# Editing a nanobody against ZapA

This helical site on the bacterial cell division protein ZapA posed a problem of mixed chemistry. Leucine, phenylalanine and isoleucine side chains lay among acidic and basic ones, so a binder had to cover nonpolar surface while accommodating charges of both signs. All structures and binding effects described here were computed, not measured.

Target sequence: MKHISYSFSDSDIEVILFTLTVFPSLELEETEAQAAINLQCCRSAGEKLIKRRTDIAPNEFRVIYASLHAAQLINQGELETDTETKKKCTGYLFTINKLVSIFDKQMS

Starting nanobody: DVQLQESGGGLVQAGGSLRLSCAASGSVSSFNSMGWWRQAPGKEREFVARIFSVGWIDLADSVKGRFTISIDSAENTLALQMNRLKPEDTAVYYCFARDDNEYWGQGTQVTVSS

This is the structural model for those sequences.
Amino acid sequence: MKHISYSFSDSDIEVILFTLTVFPSLELEETEAQAAINLQCCRSAGEKLIKRRTDIAPNEFRVIYASLHAAQLINQGELETDTETKKKCTGYLFTINKLVSIFDKQMS
Amino acid sequence: DVQLQESGGGLVQAGGSLRLSCAASGSVSSFNSMGWWRQAPGKEREFVARIFSVGWIDLADSVKGRFTISIDSAENTLALQMNRLKPEDTAVYYCFARDDNEYWGQGTQVTVSS
Repeated sequence: MKHISYSFSDSDIEVILFTLTVFPSLELEETEAQAAINLQCCRSAGEKLIKRRTDIAPNEFRVIYASLHAAQLINQGELETDTETKKKCTGYLFTINKLVSIFDKQMS
Repeated sequence: DVQLQESGGGLVQAGGSLRLSCAASGSVSSFNSMGWWRQAPGKEREFVARIFSVGWIDLADSVKGRFTISIDSAENTLALQMNRLKPEDTAVYYCFARDDNEYWGQGTQVTVSS
């Protein structure tokens, strides 16, 4: 499995922290057990990103990627959310698209 | 065009408390993050605390358990509650804020006497 080899800027981290906060509220998982696991991974990923740690686990990268992709779908009108969340996603449009593109390349 | 103004610094005995405030010329909710850095004489500026707009908080290890950072929406201010102050906390404390740009206040002096 490839590791993500990208240095996140402060702006990147701010956007990822936002999407990690939004993702559990979208309730996209099929089971509550998977939702609980994803929530724990979102919390752990955010804590590591804040400290710029280098030991982000593969499942933590997967929730970062999923959260960014969900935000991209919100911007495209393909996933519904509240008005305030959509406004923030739109304000982060370029950074969300950039980060998804990076993850697409490295997680394929 | 964004201006930040710190207040609440002063002289306090070791073990005491101070509360710093930072007022912004615009809404505090408009930034992606806000926080505090400090600089002691002859040392480099060091990170103290930051809060992200979605509520994530980052504290330097040296202040965990003693300092609390918060946003007061009613007052439109960033606050730093500093408890159990030590002489090592003596420094000029700078408010900062980020959106696409970084903004810094002029600083407020905190002096902790032994």

Residues are numbered sequentially along each chain, not by an antibody scheme. Every edit was made to the binder, on the best design so far.

## 1. R98W

Tryptophan replaced Arg98 in CDR3, which formed a salt bridge with target Glu14 and a hydrogen bond to Ser11. Predicted affinity decreased sharply. The variant could not be placed reliably, but a neutral indole probably could not replace the charge pairing.

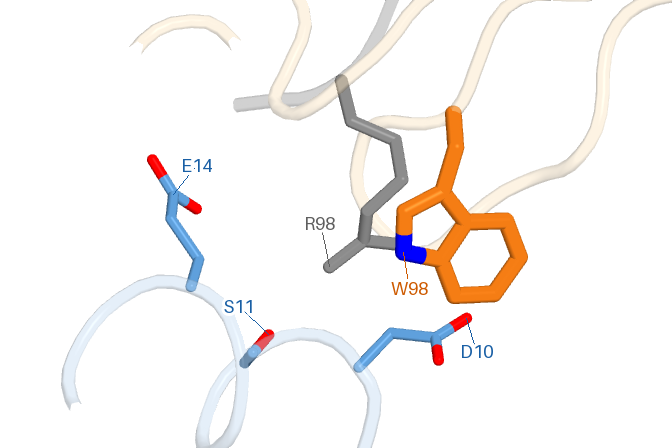
R98W beside target Asp10, Ser11 and Glu14, with the old side chain gray, the new one orange and target residues blue. These views use one predicted model apiece and draw its polar contacts as dashes; the text goes by what most predictions agree on, which may be fewer bonds.

## 2. L59F

Leu59 in CDR2, whose backbone hydrogen-bonded to target Lys51, became phenylalanine. Computed binding went down. No dependable pose emerged, and a backbone contact alone did not explain why the side chain mattered.

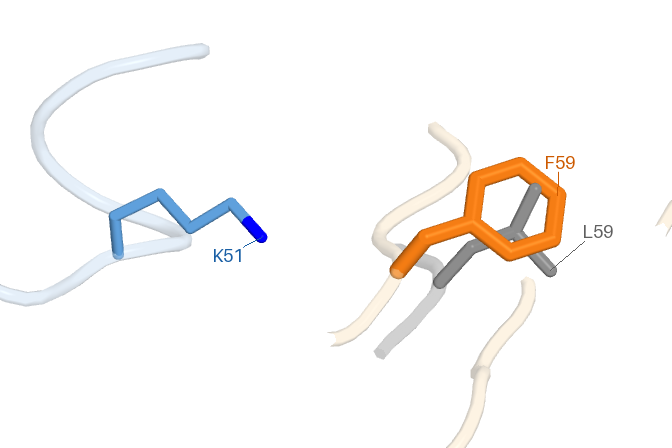
L59F shown with target Lys51.

## 3. V54S

Val54 in CDR2 rested against target Phe18 and was changed to serine. The edit was predicted to improve binding and was carried forward. Ser54 still touched Phe18, so the contacts left the gain unexplained; a smaller, neutral side chain may simply have fitted better.

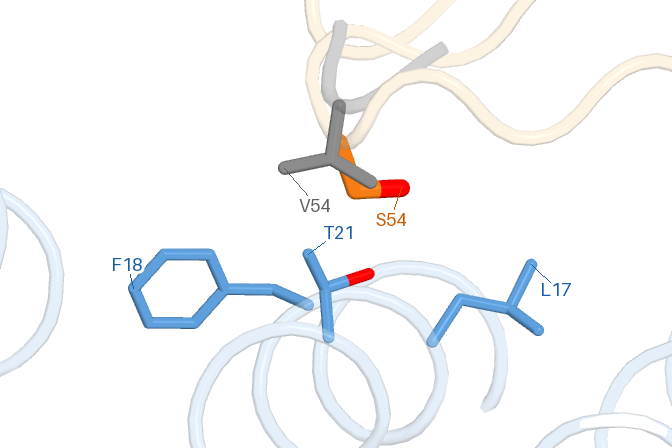
V54S near target Leu17, Phe18 and Thr21.

## 4. S54H

The new Ser54, lying against target Phe18, was exchanged for histidine. Computed binding fell steeply. The pose was uncertain, though the imidazole ring may have been too bulky here.

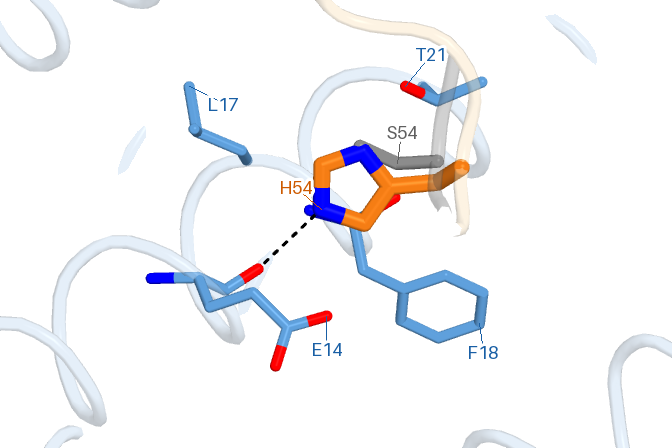
S54H with target Glu14, Leu17, Phe18 and Thr21.

## 5. S33G

Glycine replaced Ser33 in CDR1, which at this stage only grazed target Glu14. Predicted affinity decreased. Gly33 made no consistent contact, and hydrogen bonds from binder Asn32 to target Tyr92 and binder Arg98 to target Ser11 disappeared. Binder Glu102 also no longer sat near the like-charged target Asp10. Glycine's flexibility may have loosened the loop and its neighbours.

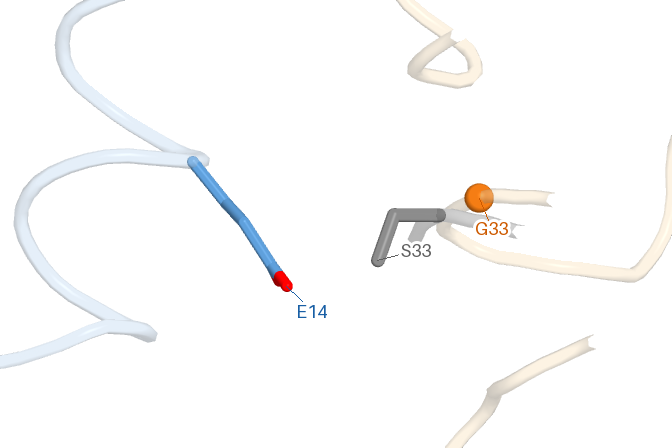
S33G beside target Glu14.

## 6. S54D

Ser54, in contact with target Phe18, became aspartate. This was predicted to impair binding severely. No reliable pose was found, but a carboxylate would probably be costly to strip of water beside a nonpolar ring.

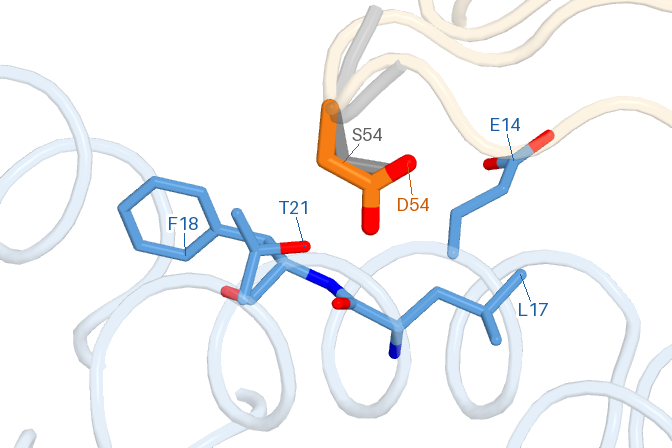
S54D laid onto the earlier design's pose, with target Glu14, Leu17, Phe18 and Thr21.

## 7. S53Y

Tyrosine replaced Ser53 in CDR2, a hydrogen-bond partner of target Lys88. Predicted affinity increased, and the best design so far now carried both V54S and S53Y. Tyr53 gave up the hydrogen bond and lay against Phe18 and Lys88. A ring with a polar tip may have suited this partly nonpolar, partly charged patch.

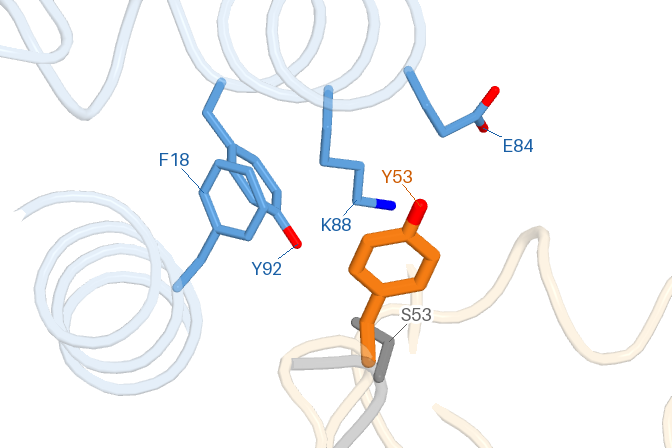
S53Y among target Phe18, Glu84, Lys88 and Tyr92.

## 8. R98Y

Arg98, which hydrogen-bonded to target Ser11 and lay against Glu14 in a salt bridge, became tyrosine. Computed binding dropped far below that of the best design so far. The complex could not be modelled with confidence; as with tryptophan, loss of the positive charge was a likely cause.

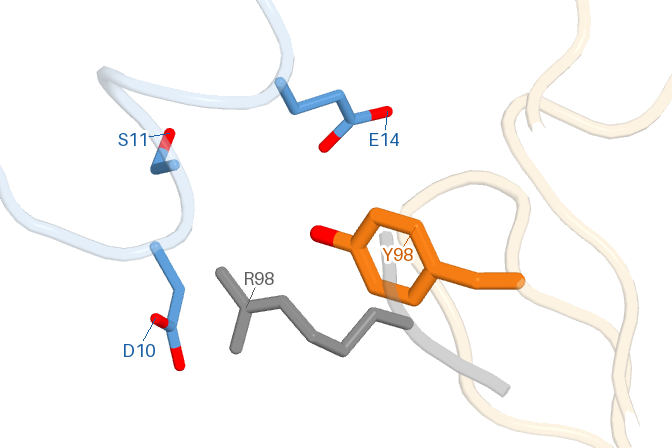
R98Y near target Asp10, Ser11 and Glu14.

## 9. Y53F

Phenylalanine replaced Tyr53, removing the hydroxyl from the ring that met target Phe18 and Lys88. A large decrease in predicted affinity followed. Phe53 touched the same residues, so ring packing alone seemed insufficient. The comparison pointed to the hydroxyl, although the contacts did not reveal its role.

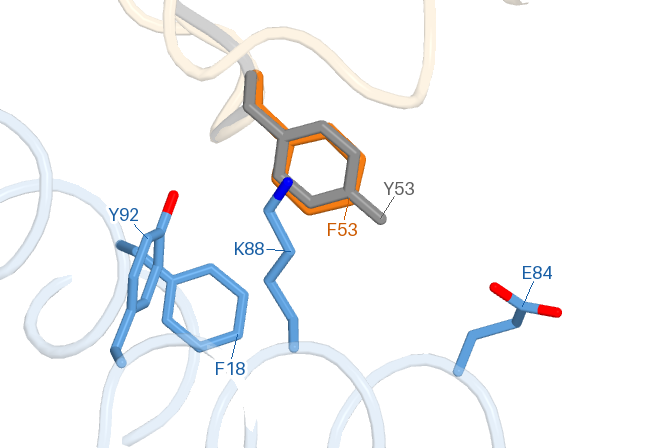
Y53F with target Phe18, Glu84, Lys88 and Tyr92.

## 10. W56Y

Trp56 in CDR2 was changed to tyrosine. It had covered target Leu17, Arg43, Gly46, Glu47 and Ile50, with hydrogen bonds to Thr21 and the Leu17 backbone. Computed binding went down sharply. Tyr56 touched Leu17, Thr21, Gly46 and Ile50 but lost the hydrogen bonds and the reach to Arg43 and Glu47, while binder Ser54 gained contact with Leu17. The smaller ring probably could not reproduce the indole's breadth and bonding geometry.

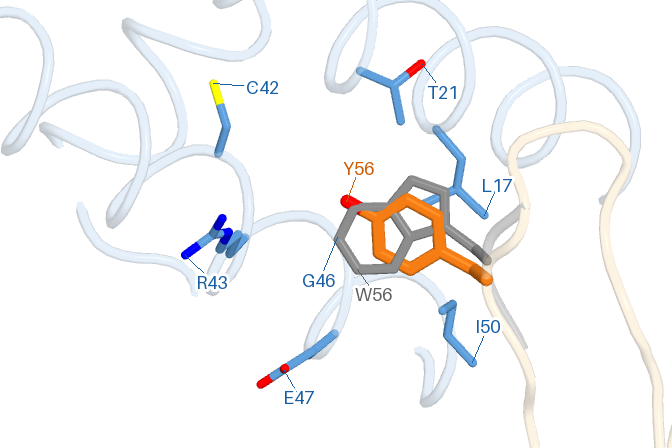
W56Y among target Leu17, Thr21, Arg43, Gly46, Glu47 and Ile50.

## 11. R98T

Threonine took the place of Arg98, the partner of target Ser11 and Glu14. The edit was predicted to impair binding greatly. Thr98 hydrogen-bonded to Glu14, but the salt bridge and Ser11 bond were gone. Binder Ser33 and Arg50 also lost their hydrogen bonds to the target, and binder Glu102 left the vicinity of Asp10. A short, neutral donor appeared to be a poor substitute for a long cation.

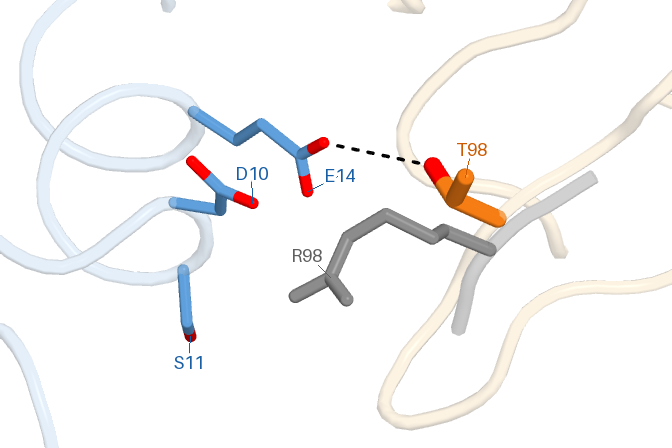
R98T beside target Asp10, Ser11 and Glu14.

## 12. S33N

Ser33, hydrogen-bonded to target Glu14 in the best design so far, became asparagine. Predicted affinity decreased steeply. Asn33 kept that bond, but binder Arg98 lost its packing against Glu14 and its bond to Ser11, and binder Arg50 lost its bond to the target Ile50 backbone. The larger amide may have crowded the arrangement around Glu14.

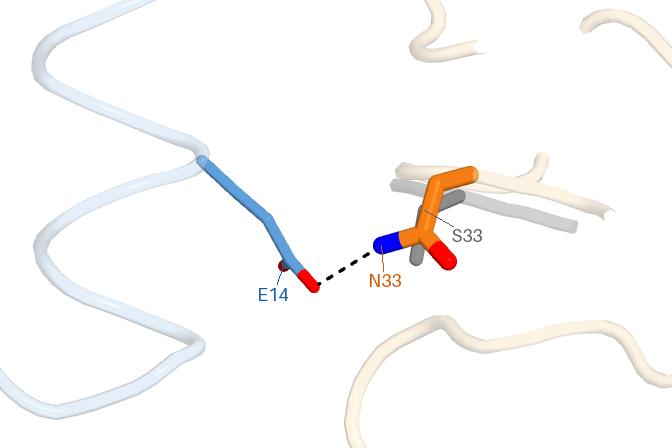
S33N shown with target Glu14.

## 13. F31R

Arginine replaced Phe31 in CDR1, which had no persistent contact with the target. Computed binding went down. Arg31 made none either; binder Asn32 gained a hydrogen bond to target Lys88, while binder Arg50 lost its bond to target Ile50. The effect was presumably indirect, perhaps through the shape of the loop.

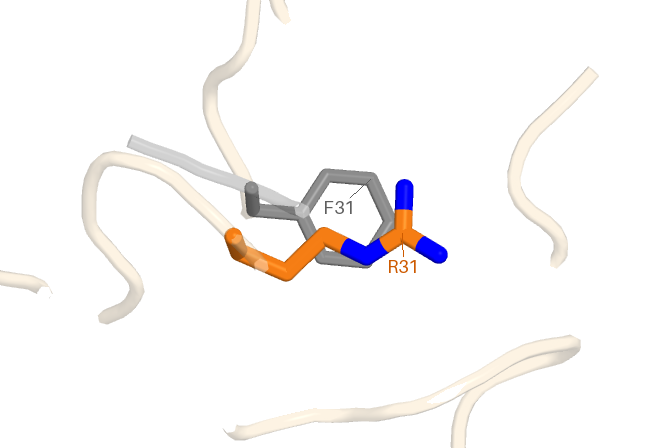
F31R, with no target residue close enough to be drawn.

## 14. S29R

Ser29 in CDR1, which just brushed target Lys88, became arginine. Predicted affinity was essentially unchanged, and the edit was not kept. Arg29 found no lasting partner, suggesting that this position lay at the margin of the interface.

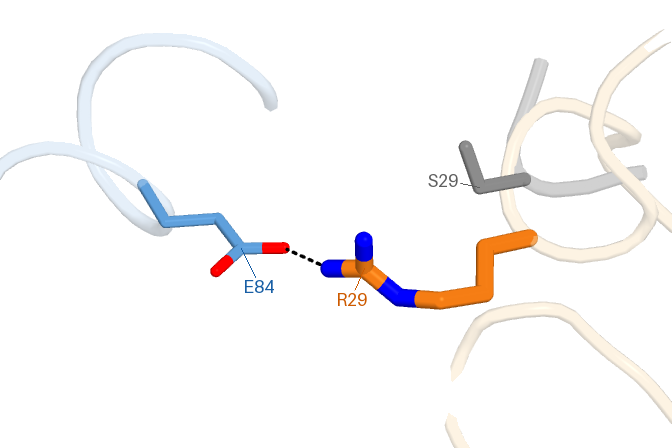
S29R shown with target Glu84.

## 15. D58S

Serine replaced Asp58 in CDR2, which sat against target Ile50 and formed a salt bridge with Lys51. Computed binding fell a long way. The variant had no trustworthy pose, but removing the counter-charge to Lys51 was a plausible cause.

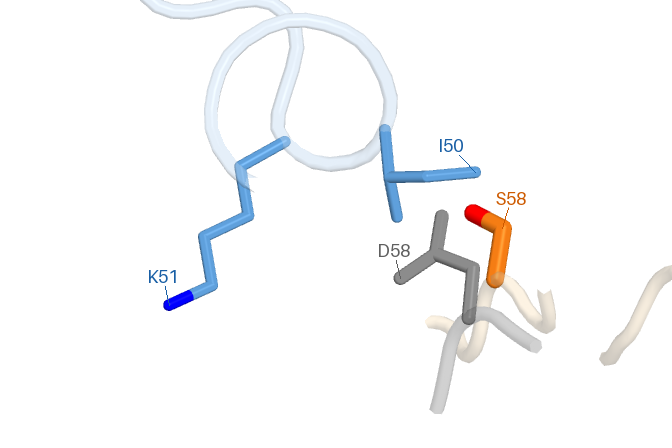
D58S beside target Ile50 and Lys51.

## 16. D58V

Asp58, still engaging target Ile50 and Lys51, was changed to valine. The predicted result was severely impaired binding. With placement uncertain, the likely explanation was that a nonpolar side chain near Ile50 could not make up for the salt bridge.

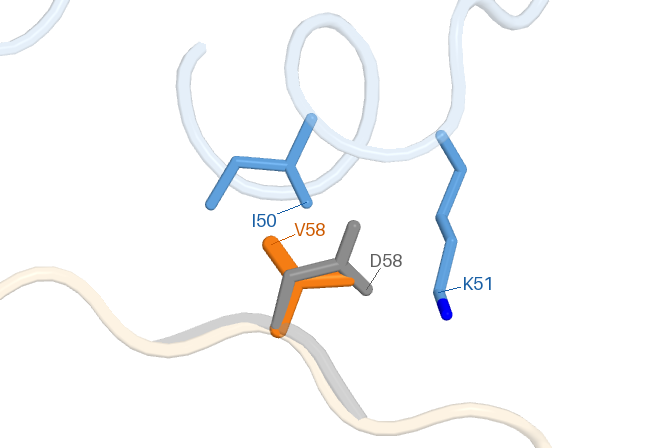
D58V laid onto the earlier design's pose, with target Ile50 and Lys51.

## 17. R50L

Binder Arg50 in CDR2, which hydrogen-bonded to the backbone of target Ile50, became leucine. Predicted affinity decreased greatly. The nanobody adopted a different pose, with Leu50 against target Thr54. Leucine's side chain cannot donate a hydrogen bond, so the edit may have removed an anchor that helped orient the binder.

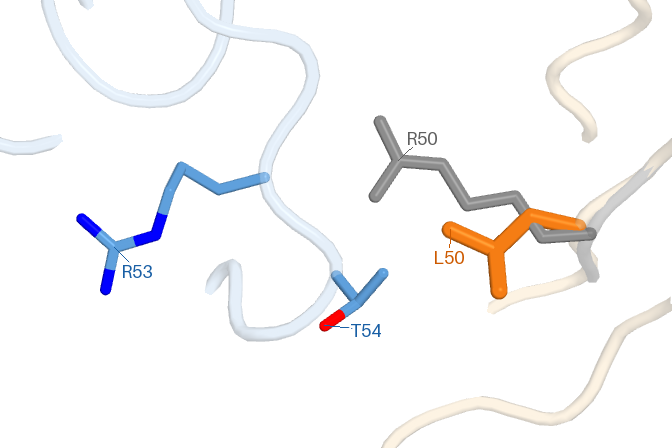
R50L near target Arg53 and Thr54, with the old binder laid onto the new pose.

## 18. F52Y

Tyrosine replaced binder Phe52 in CDR2, whose ring met target Glu14, Leu17 and Ile50. Computed binding held about level, and phenylalanine was retained. Tyr52 kept those contacts and added a hydrogen bond to target Arg52. However, binder Arg50 came near that like charge and lost its bond to the Ile50 backbone, so the changes may have cancelled.

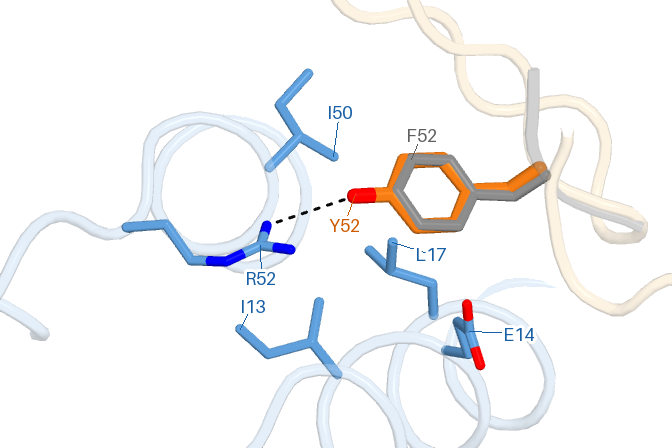
F52Y among target Ile13, Glu14, Leu17, Ile50 and Arg52.

## 19. D58R

Arginine reversed the charge of Asp58, which touched target Ile50 and paired with Lys51. Predicted affinity went down sharply. No pose could be assigned with confidence, but losing the salt bridge, possibly with added repulsion from Lys51, fitted the other results at this position.

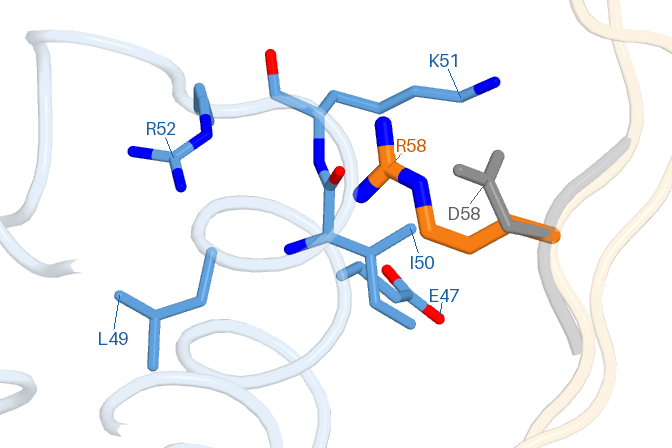
D58R laid onto the earlier design's pose, with target Glu47, Leu49, Ile50, Lys51 and Arg52.

## The final design

The best design overall carried V54S and S53Y. Its predicted affinity was far higher than that of the starting nanobody, and its interface was modelled with moderate confidence.

Final sequence: DVQLQESGGGLVQAGGSLRLSCAASGSVSSFNSMGWWRQAPGKEREFVARIFYSGWIDLADSVKGRFTISIDSAENTLALQMNRLKPEDTAVYYCFARDDNEYWGQGTQVTVSS

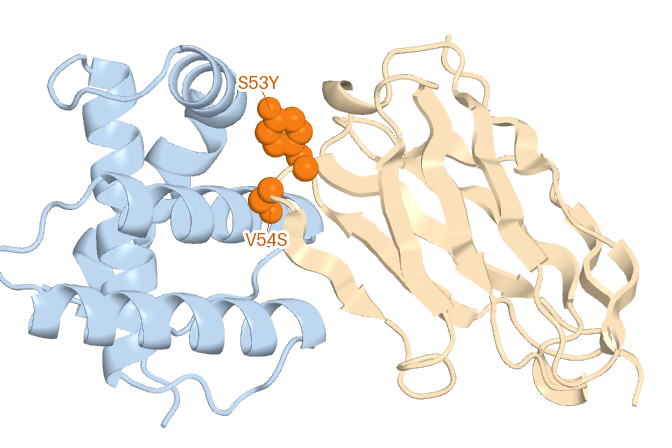
The whole final complex, with ZapA pale blue, the nanobody pale orange and the side chains changed by V54S and S53Y as orange spheres.

## What ZapA wants from a binder

The predictions favored an aromatic CDR2 surface over target Leu17, Phe18 and Ile50. In the binder, that meant tryptophan rather than tyrosine at 56, tyrosine rather than phenylalanine or serine at 53, and either phenylalanine or tyrosine at 52. Position 54 did best with small, neutral serine, and poorly with histidine or aspartate.

They also favored complementary charges: binder Arg98 facing target Glu14, and binder Asp58 facing target Lys51. Binder Ser33 supplied a compact hydrogen-bond partner for Glu14, and binder Arg50 a long donor to the target backbone. Binder Asn32 contacted Glu14 and Tyr92 but was never varied.

By these predictions, the changes to avoid were removing the charges at binder positions 50, 58 and 98, shrinking or enlarging Ser33, and introducing F31R or L59F. Those last edits suggested that a side chain can matter even without a direct contact to the target.